Scientist: The target is the anti-anti-sigma factor from Paenibacillus.

Target sequence: MHLQVETVFEESEYTIMLKGLVDYSTIDQFSFHPPEQTSQITLDLSEVEFIDSTGIGTILSVIHYAGERQIGVEFEGLNDATQELFETLGVFKIMEALLRERC

Starting minibinder: SEFEKASAKVAKLIEEALEMAPEYIKLPLERILKNIKRHISWIKMLSKYASEENPYVGQIIALIKAETKQLILAYKERKERDEKNNQ

The predicted pose of the binder on its target:
Amino acid sequence: MHLQVETVFEESEYTIMLKGLVDYSTIDQFSFHPPEQTSQITLDLSEVEFIDSTGIGTILSVIHYAGERQIGVEFEGLNDATQELFETLGVFKIMEALLRERC
Amino acid sequence: SEFEKASAKVAKLIEEALEMAPEYIKLPLERILKNIKRHISWIKMLSKYASEENPYVGQIIALIKAETKQLILAYKERKERDEKNNQ
Repeated sequence: MHLQVETVFEESEYTIMLKGLVDYSTIDQFSFHPPEQTSQITLDLSEVEFIDSTGIGTILSVIHYAGERQIGVEFEGLNDATQELFETLGVFKIMEALLRERC
Repeated sequence: SEFEKASAKVAKLIEEALEMAPEYIKLPLERILKNIKRHISWIKMLSKYASEENPYVGQIIALIKAETKQLILAYKERKERDEKNNQ
């Protein structure tokens, strides 16, 4: 169908679970609002079927939000295709820049 | 930057067109507008982190710019089609 976004907050960890298509046609369904005490954001991509450059840009904006607030970021459930795309585009290297301030 | 200024001008033109648009063309124009605005915002954000030490930031900016140009072309082609069909 499209994109489902589910969020869970437990013990200062805010998990964003993306399911389905994360692209220019579905990205309007994406939003997130981590509580003020959030110390970790986890992007669970295990049920992502497809992601394009619009989806990548959205993920980078979440990482930037976290970096500005000194919130940690982790990915879960990267399948081989998504891992390869992130490596080709340098997402992990861009993330290092966005999260530069390590406590 | 000049790219951001040019893209913002097109976004403003689309906003004005949406105020006058018939219902059947609002959704396609709204999608183009939202994506141009997202791309401008992402380019502004990422530009703060561009450096020689991390060329991937500049590379992703270039990709986003290329896709923004495609959105602007899509708007211009739709506008040209609408002008041919006007009364």

Colleague: Every structure and every effect on binding here is computed rather than measured.

Scientist: Would changing the binder's M to R at position 45 and E to V at position 67 hurt how it sticks to the target?

Colleague: Yes, it's predicted to hurt badly. On helix 2, M45 lies against the target's L60, S61 and H64, while E67 on helix 3 hydrogen-bonds to target S53. The mutant has no reliable pose. Putting a charge beside a leucine could be costly, as could losing the hydrogen bond.

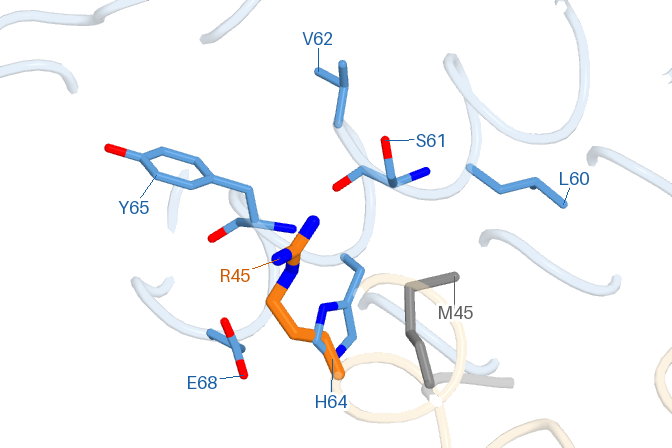
M to R at position 45, overlaid on the earlier pose near target L60, S61 and H64, with the old side chain gray, the new orange and target residues blue. Only one of the repeated predictions is pictured each time, with dashes for its possible hydrogen bonds; the text counts only contacts that most of the models share.

Scientist: Is the mutant with M to F at position 45 and L to Y at position 46 worse at binding than the baseline?

Colleague: Yes, it's predicted to be far worse, with no convincing placement on the target. Both original side chains rest on target L60, and two rigid rings may be too bulky there.

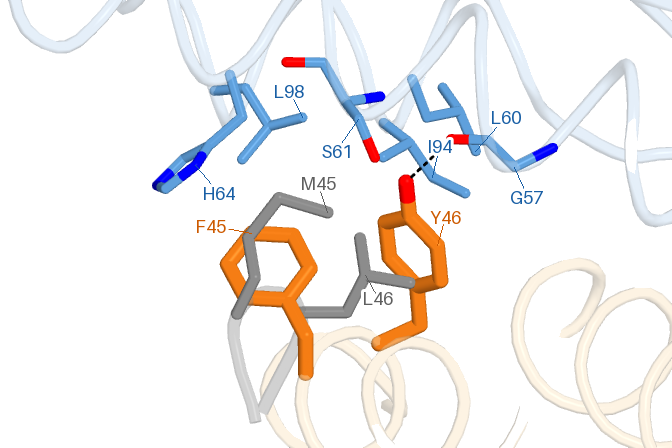
M to F at position 45 and L to Y at position 46, near target L60, S61 and H64.

Scientist: Would R to S at position 31 with H to L at position 39 be a step backward?

Colleague: Yes, predicted binding worsens sharply. On helix 2, R31 leans on target Y24, which serine hardly reaches, and leucine loses H39's faint contact with target T54. The binder shifts, and its R38 loses a salt bridge to target D28. Either substitution could be responsible.

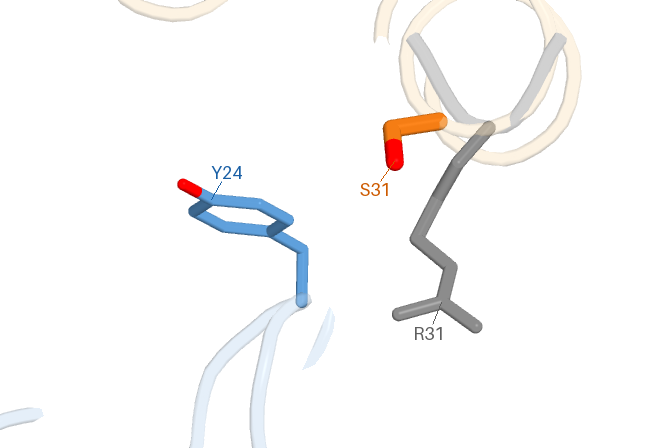
R to S at position 31 near target Y24, with the old binder overlaid on the new pose.

Scientist: Would L to F at position 46 with I to M at position 60 bind better or worse?

Colleague: Neither; the prediction is about the same. F46 keeps target L60 and adds L98, while M60, on helix 3, keeps target I94 and trades L89 for L60. This greasy patch seems to accept some reshuffling of hydrophobic side chains.

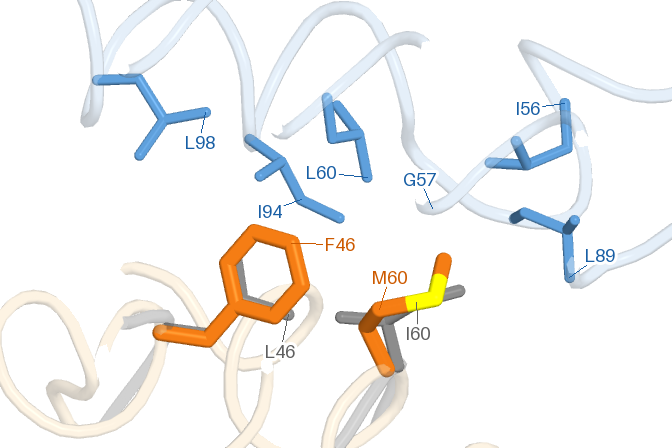
L to F at position 46 and I to M at position 60, among target L60, L89, I94 and L98.

Scientist: Is W to F at position 42 bad news for binding?

Colleague: No, it's predicted to be good news, and F42 enters the baseline. Both rings cover target T54, G57 and T58 from helix 2. The smaller one may let the binder settle better: its N35 now hydrogen-bonds to the backbone of target Y24, its H39 bonds to target T54, and its I60 reaches target I56.

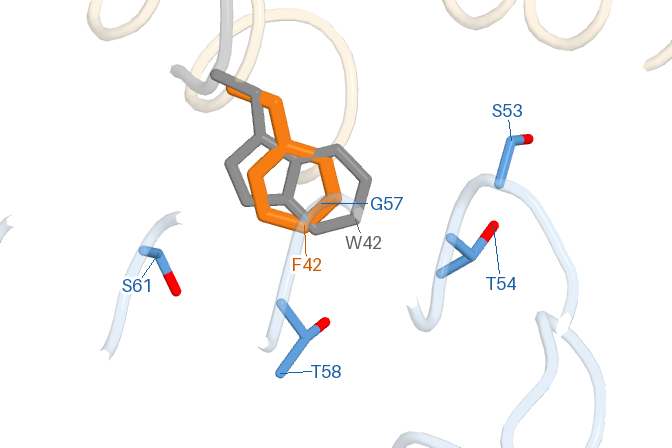
W to F at position 42, against target T54, G57 and T58.

Scientist: Does A to N at position 6 strengthen the binder's hold?

Colleague: No, predicted binding stays roughly where it was, and the baseline keeps alanine. Neither side chain makes lasting contact with the target from this spot on helix 1.

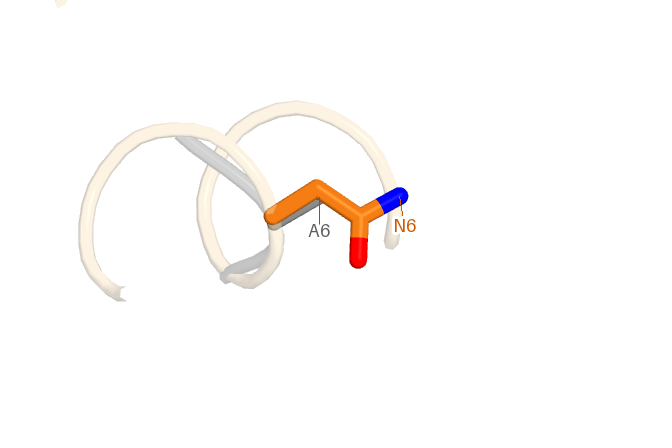
A to N at position 6, with no target residue close enough to draw.

Scientist: Would I to Q at position 60 with E to Y at position 67 hurt binding?

Colleague: Yes, it's expected to hurt. I60 nestles among target I56, L89 and I94, whereas polar glutamine only grazes target S53. Tyrosine loses E67's light touch on that serine, and the pose moves. I suspect the lost hydrophobic packing, though the pair can't be separated.

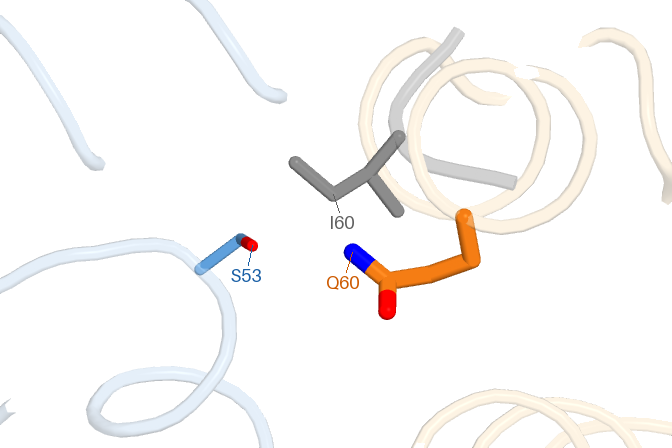
I to Q at position 60 near target S53, with the old binder overlaid on the new pose.

Scientist: Is the mutant with R to L at position 31 and L to A at position 63 a worse binder than the baseline?

Colleague: Yes, far worse in the prediction. R31 lies along target Y24 and S25, while leucine just brushes D28. On helix 3, alanine keeps little of L63's contact with target S53. Both replacements are shorter, so they may simply lack reach.

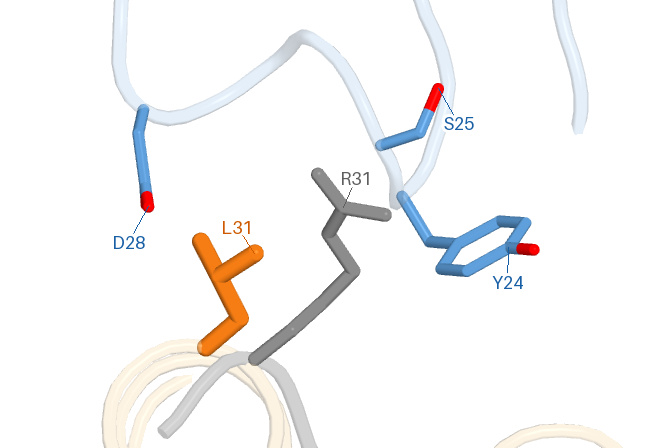
R to L at position 31, near target Y24, S25 and D28.

Scientist: Would K to R at position 34 with F to R at position 42 set the binder back?

Colleague: Yes, predicted binding falls steeply, and no dependable pose emerges. The first substitution keeps the charge at a helix 2 position only marginally touching target D28. The second puts a charge where a ring covers target T54, G57 and T58, making it the likelier culprit.

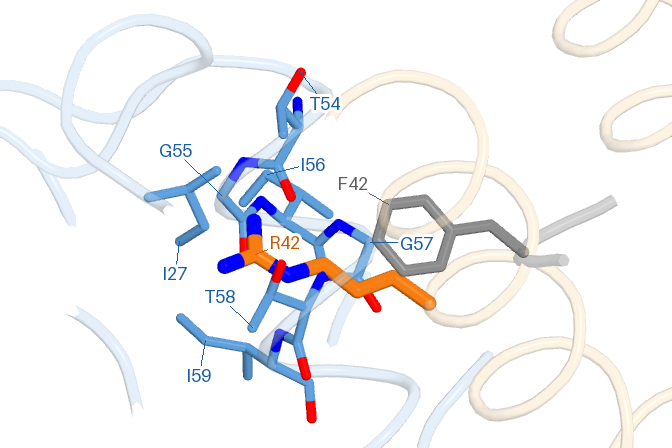
F to R at position 42, overlaid on the earlier pose near target T54, G57 and T58.

Scientist: Would F to N at position 42 bind better or worse than the baseline?

Colleague: Much worse, by the prediction. Asparagine hydrogen-bonds to the backbone of target G57 but gives up the ring's packing there and on T54 and T58. Glycine leaves a flat patch on a helix, which a ring apparently fills better than a small polar group.

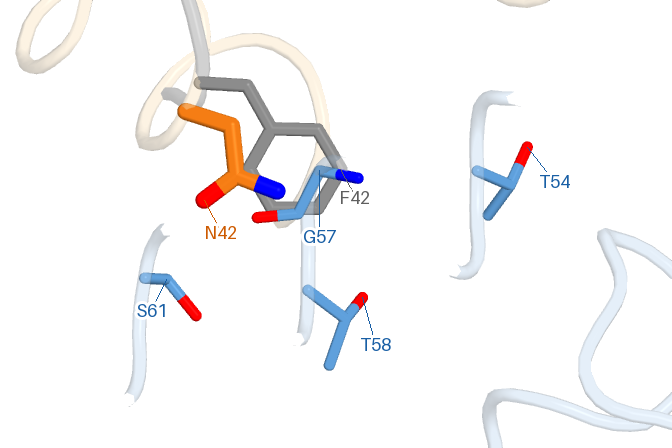
F to N at position 42, beside target T54, G57 and T58.

Scientist: Is A to N at position 6 with H to K at position 39 bad news?

Colleague: No, the prediction is good news, and both join the baseline. K39 keeps histidine's hydrogen bond to target T54 and also packs against it. N6 now bonds to the backbone of target E87 and touches T88. Elsewhere on helix 1, the binder's K9 and V10 reach that threonine too, and its M20 meets target Y24. Since N6 alone made no difference, K39 probably matters, by itself or in partnership.

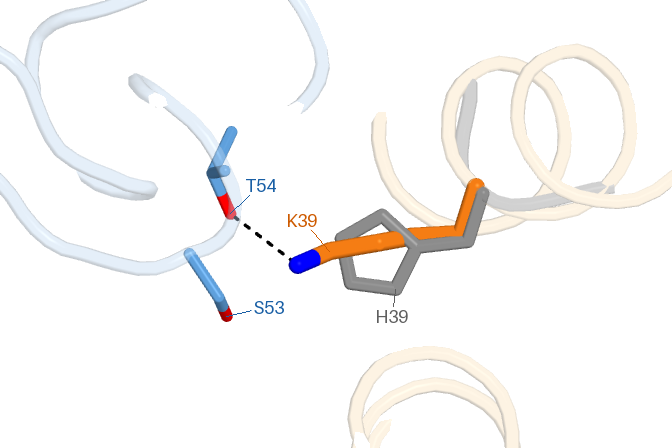
H to K at position 39, near target S53 and T54.

Scientist: Does M to Y at position 20 tighten the binder's grip?

Colleague: No, predicted binding gets much weaker. Tyrosine loses methionine's contact with target Y24, and the binder's N6 and K9 let go of target T88. Perhaps the stiff ring cannot fit where a flexible chain does, unsettling helix 1.

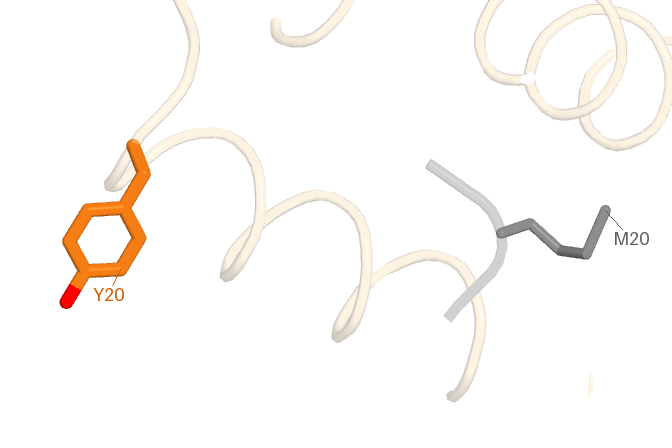
M to Y at position 20, with the old binder overlaid on the new pose and no target residue close enough to draw.

Scientist: Would K to E at position 48 with I to W at position 64 hurt binding?

Colleague: No, it should help, according to the prediction, and both are carried forward. Position 48, on helix 2, has no stable target contact either way, and neither has I64 on helix 3. Tryptophan, however, reaches target G57 and L60 and hydrogen-bonds to the backbone of S53. The binder's L46 moves from target L60 to I94 and L98. The ring plausibly fills unused space, though the charge reversal could contribute.

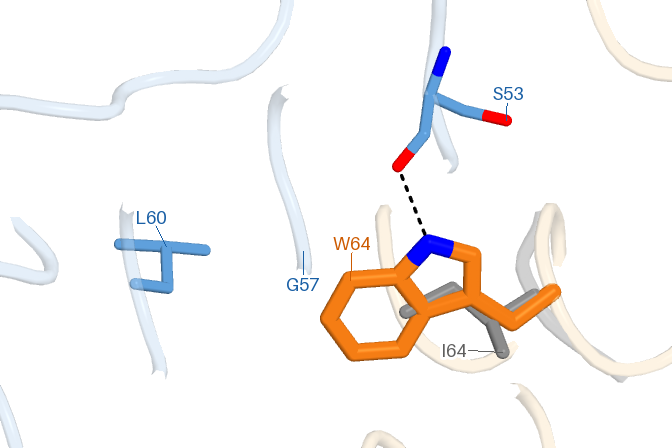
I to W at position 64, near target S53, G57 and L60.

Scientist: Is the mutant with R to Y at position 31 and W to Y at position 64 worse than the baseline?

Colleague: No, it's predicted to be equivalent, so the baseline stands. Y31 rests on target D28 without arginine's salt bridge, but the binder's K34 forms one instead. Y64 hydrogen-bonds to the backbone of target S53 and G57, suggesting that another ring with a donor can serve.

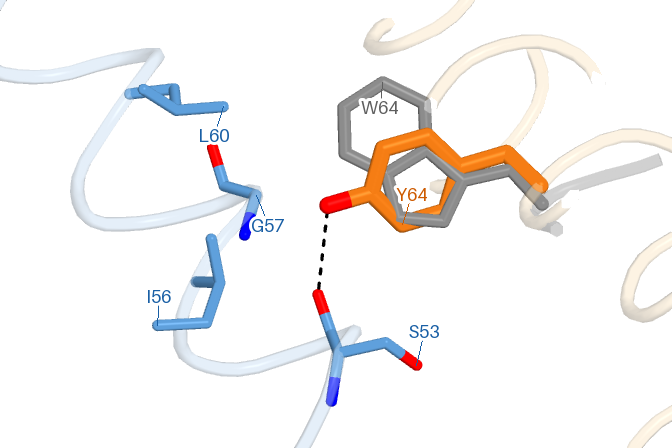
W to Y at position 64, near target S53, G57 and L60.

Scientist: Would N to A at position 6 with W to V at position 64 be a step backward?

Colleague: Yes, a large one in the prediction. Alanine loses N6's contacts with target E87 and T88. Valine scarcely reaches target S53 and leaves G57 and L60 behind. Each removes both packing and a backbone hydrogen bond, so either could explain the drop.

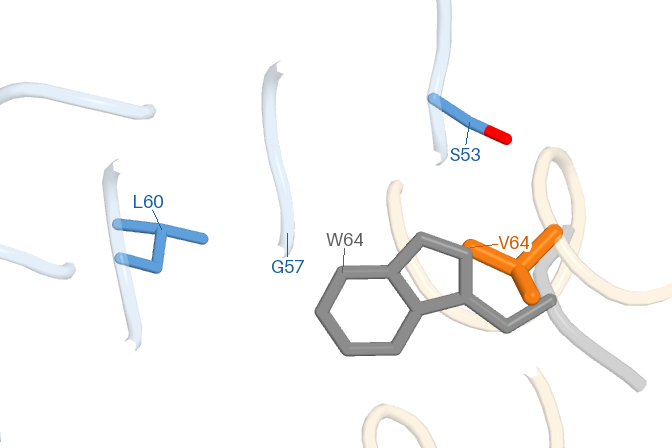
W to V at position 64, near target S53, G57 and L60.

Scientist: Would Y to K at position 49 with N to L at position 54 bind better or worse?

Colleague: Far worse, as modelled, with no trustworthy pose. Y49, on helix 2, covers target A97 and L98, a nonpolar surface unlikely to suit a charge. N54, in the following loop, hydrogen-bonds to the backbone of target K93, which leucine's side chain cannot do.

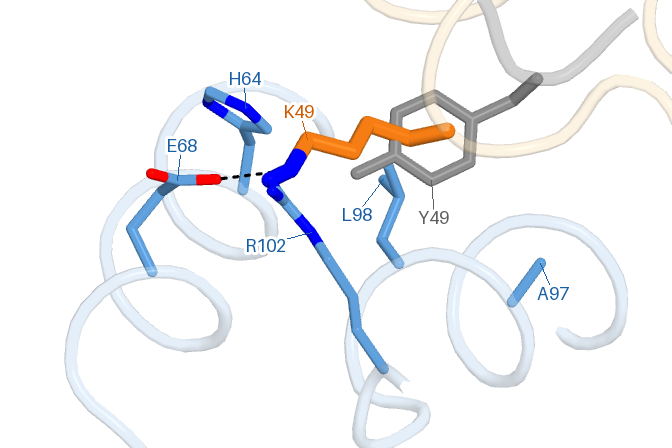
Y to K at position 49, near target H64, A97 and L98.

Scientist: Is N to L at position 35 with I to L at position 60 bad news?

Colleague: No, it's predicted to be neither good nor bad, and neither is kept. On helix 2, L35 trades a hydrogen bond to the backbone of target Y24 for packing against that residue. The binder's L60 meets target L89 as isoleucine does, preserving the hydrophobic contact.

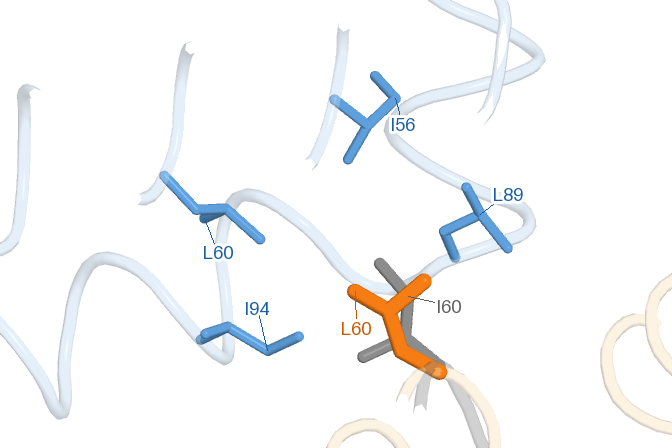
I to L at position 60, near target I56, L60, L89 and I94.

Scientist: Does N to L at position 54 alone strengthen the hold?

Colleague: No, predicted binding weakens greatly. Leucine lies against target K93 and I94, but the backbone hydrogen bond disappears, as does the salt bridge from binder R31 to target D28. Asparagine may pin the loop in a way that greasy contact cannot.

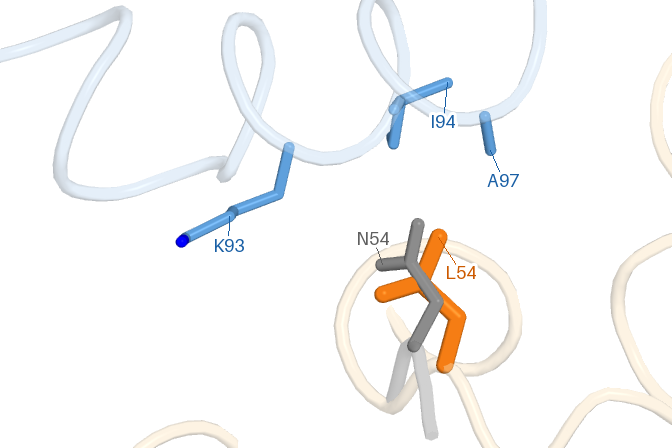
N to L at position 54, near target K93, I94 and A97.

Scientist: Which design comes out best overall?

Colleague: The one carrying N6, K39, F42, E48 and W64. It has a confidently modelled interface and is predicted to bind far better than the starting design.

Its sequence: SEFEKNSAKVAKLIEEALEMAPEYIKLPLERILKNIKRKISFIKMLSEYASEENPYVGQIIALWKAETKQLILAYKERKERDEKNNQ

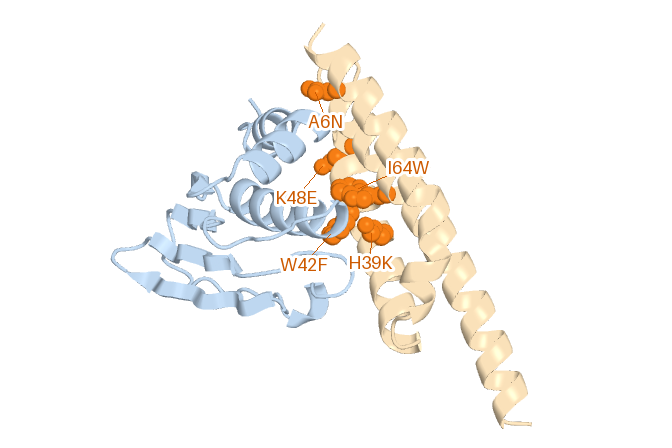
The final complex, with the target pale blue, the binder pale orange and side chains that differ from the start as orange spheres.

Scientist: So what does this target want from a binder?

Colleague: The predictions favor rings over the target's surface around G57: phenylalanine at binder position 42, and a large ring with a hydrogen-bond donor at 64. Beside them, they favor the binder's M45, Y49 and hydrophobic residues at 46 and 60, covering target L60, L89, I94, A97 and L98. Polar anchors complete the interface: binder N54 on the backbone of target K93, K39 at target T54, and a positive charge near target D28. Helix 1 adds N6 near target T88 and the flexible M20 against target Y24.

The predictions argue against asparagine at binder position 42, tyrosine at 20 and leucine at 54. Less certainly, because they come in pairs, they also discourage charges at 42, 45 and 49, rings at both 45 and 46, glutamine at 60, and small side chains at 31, 63 and 64.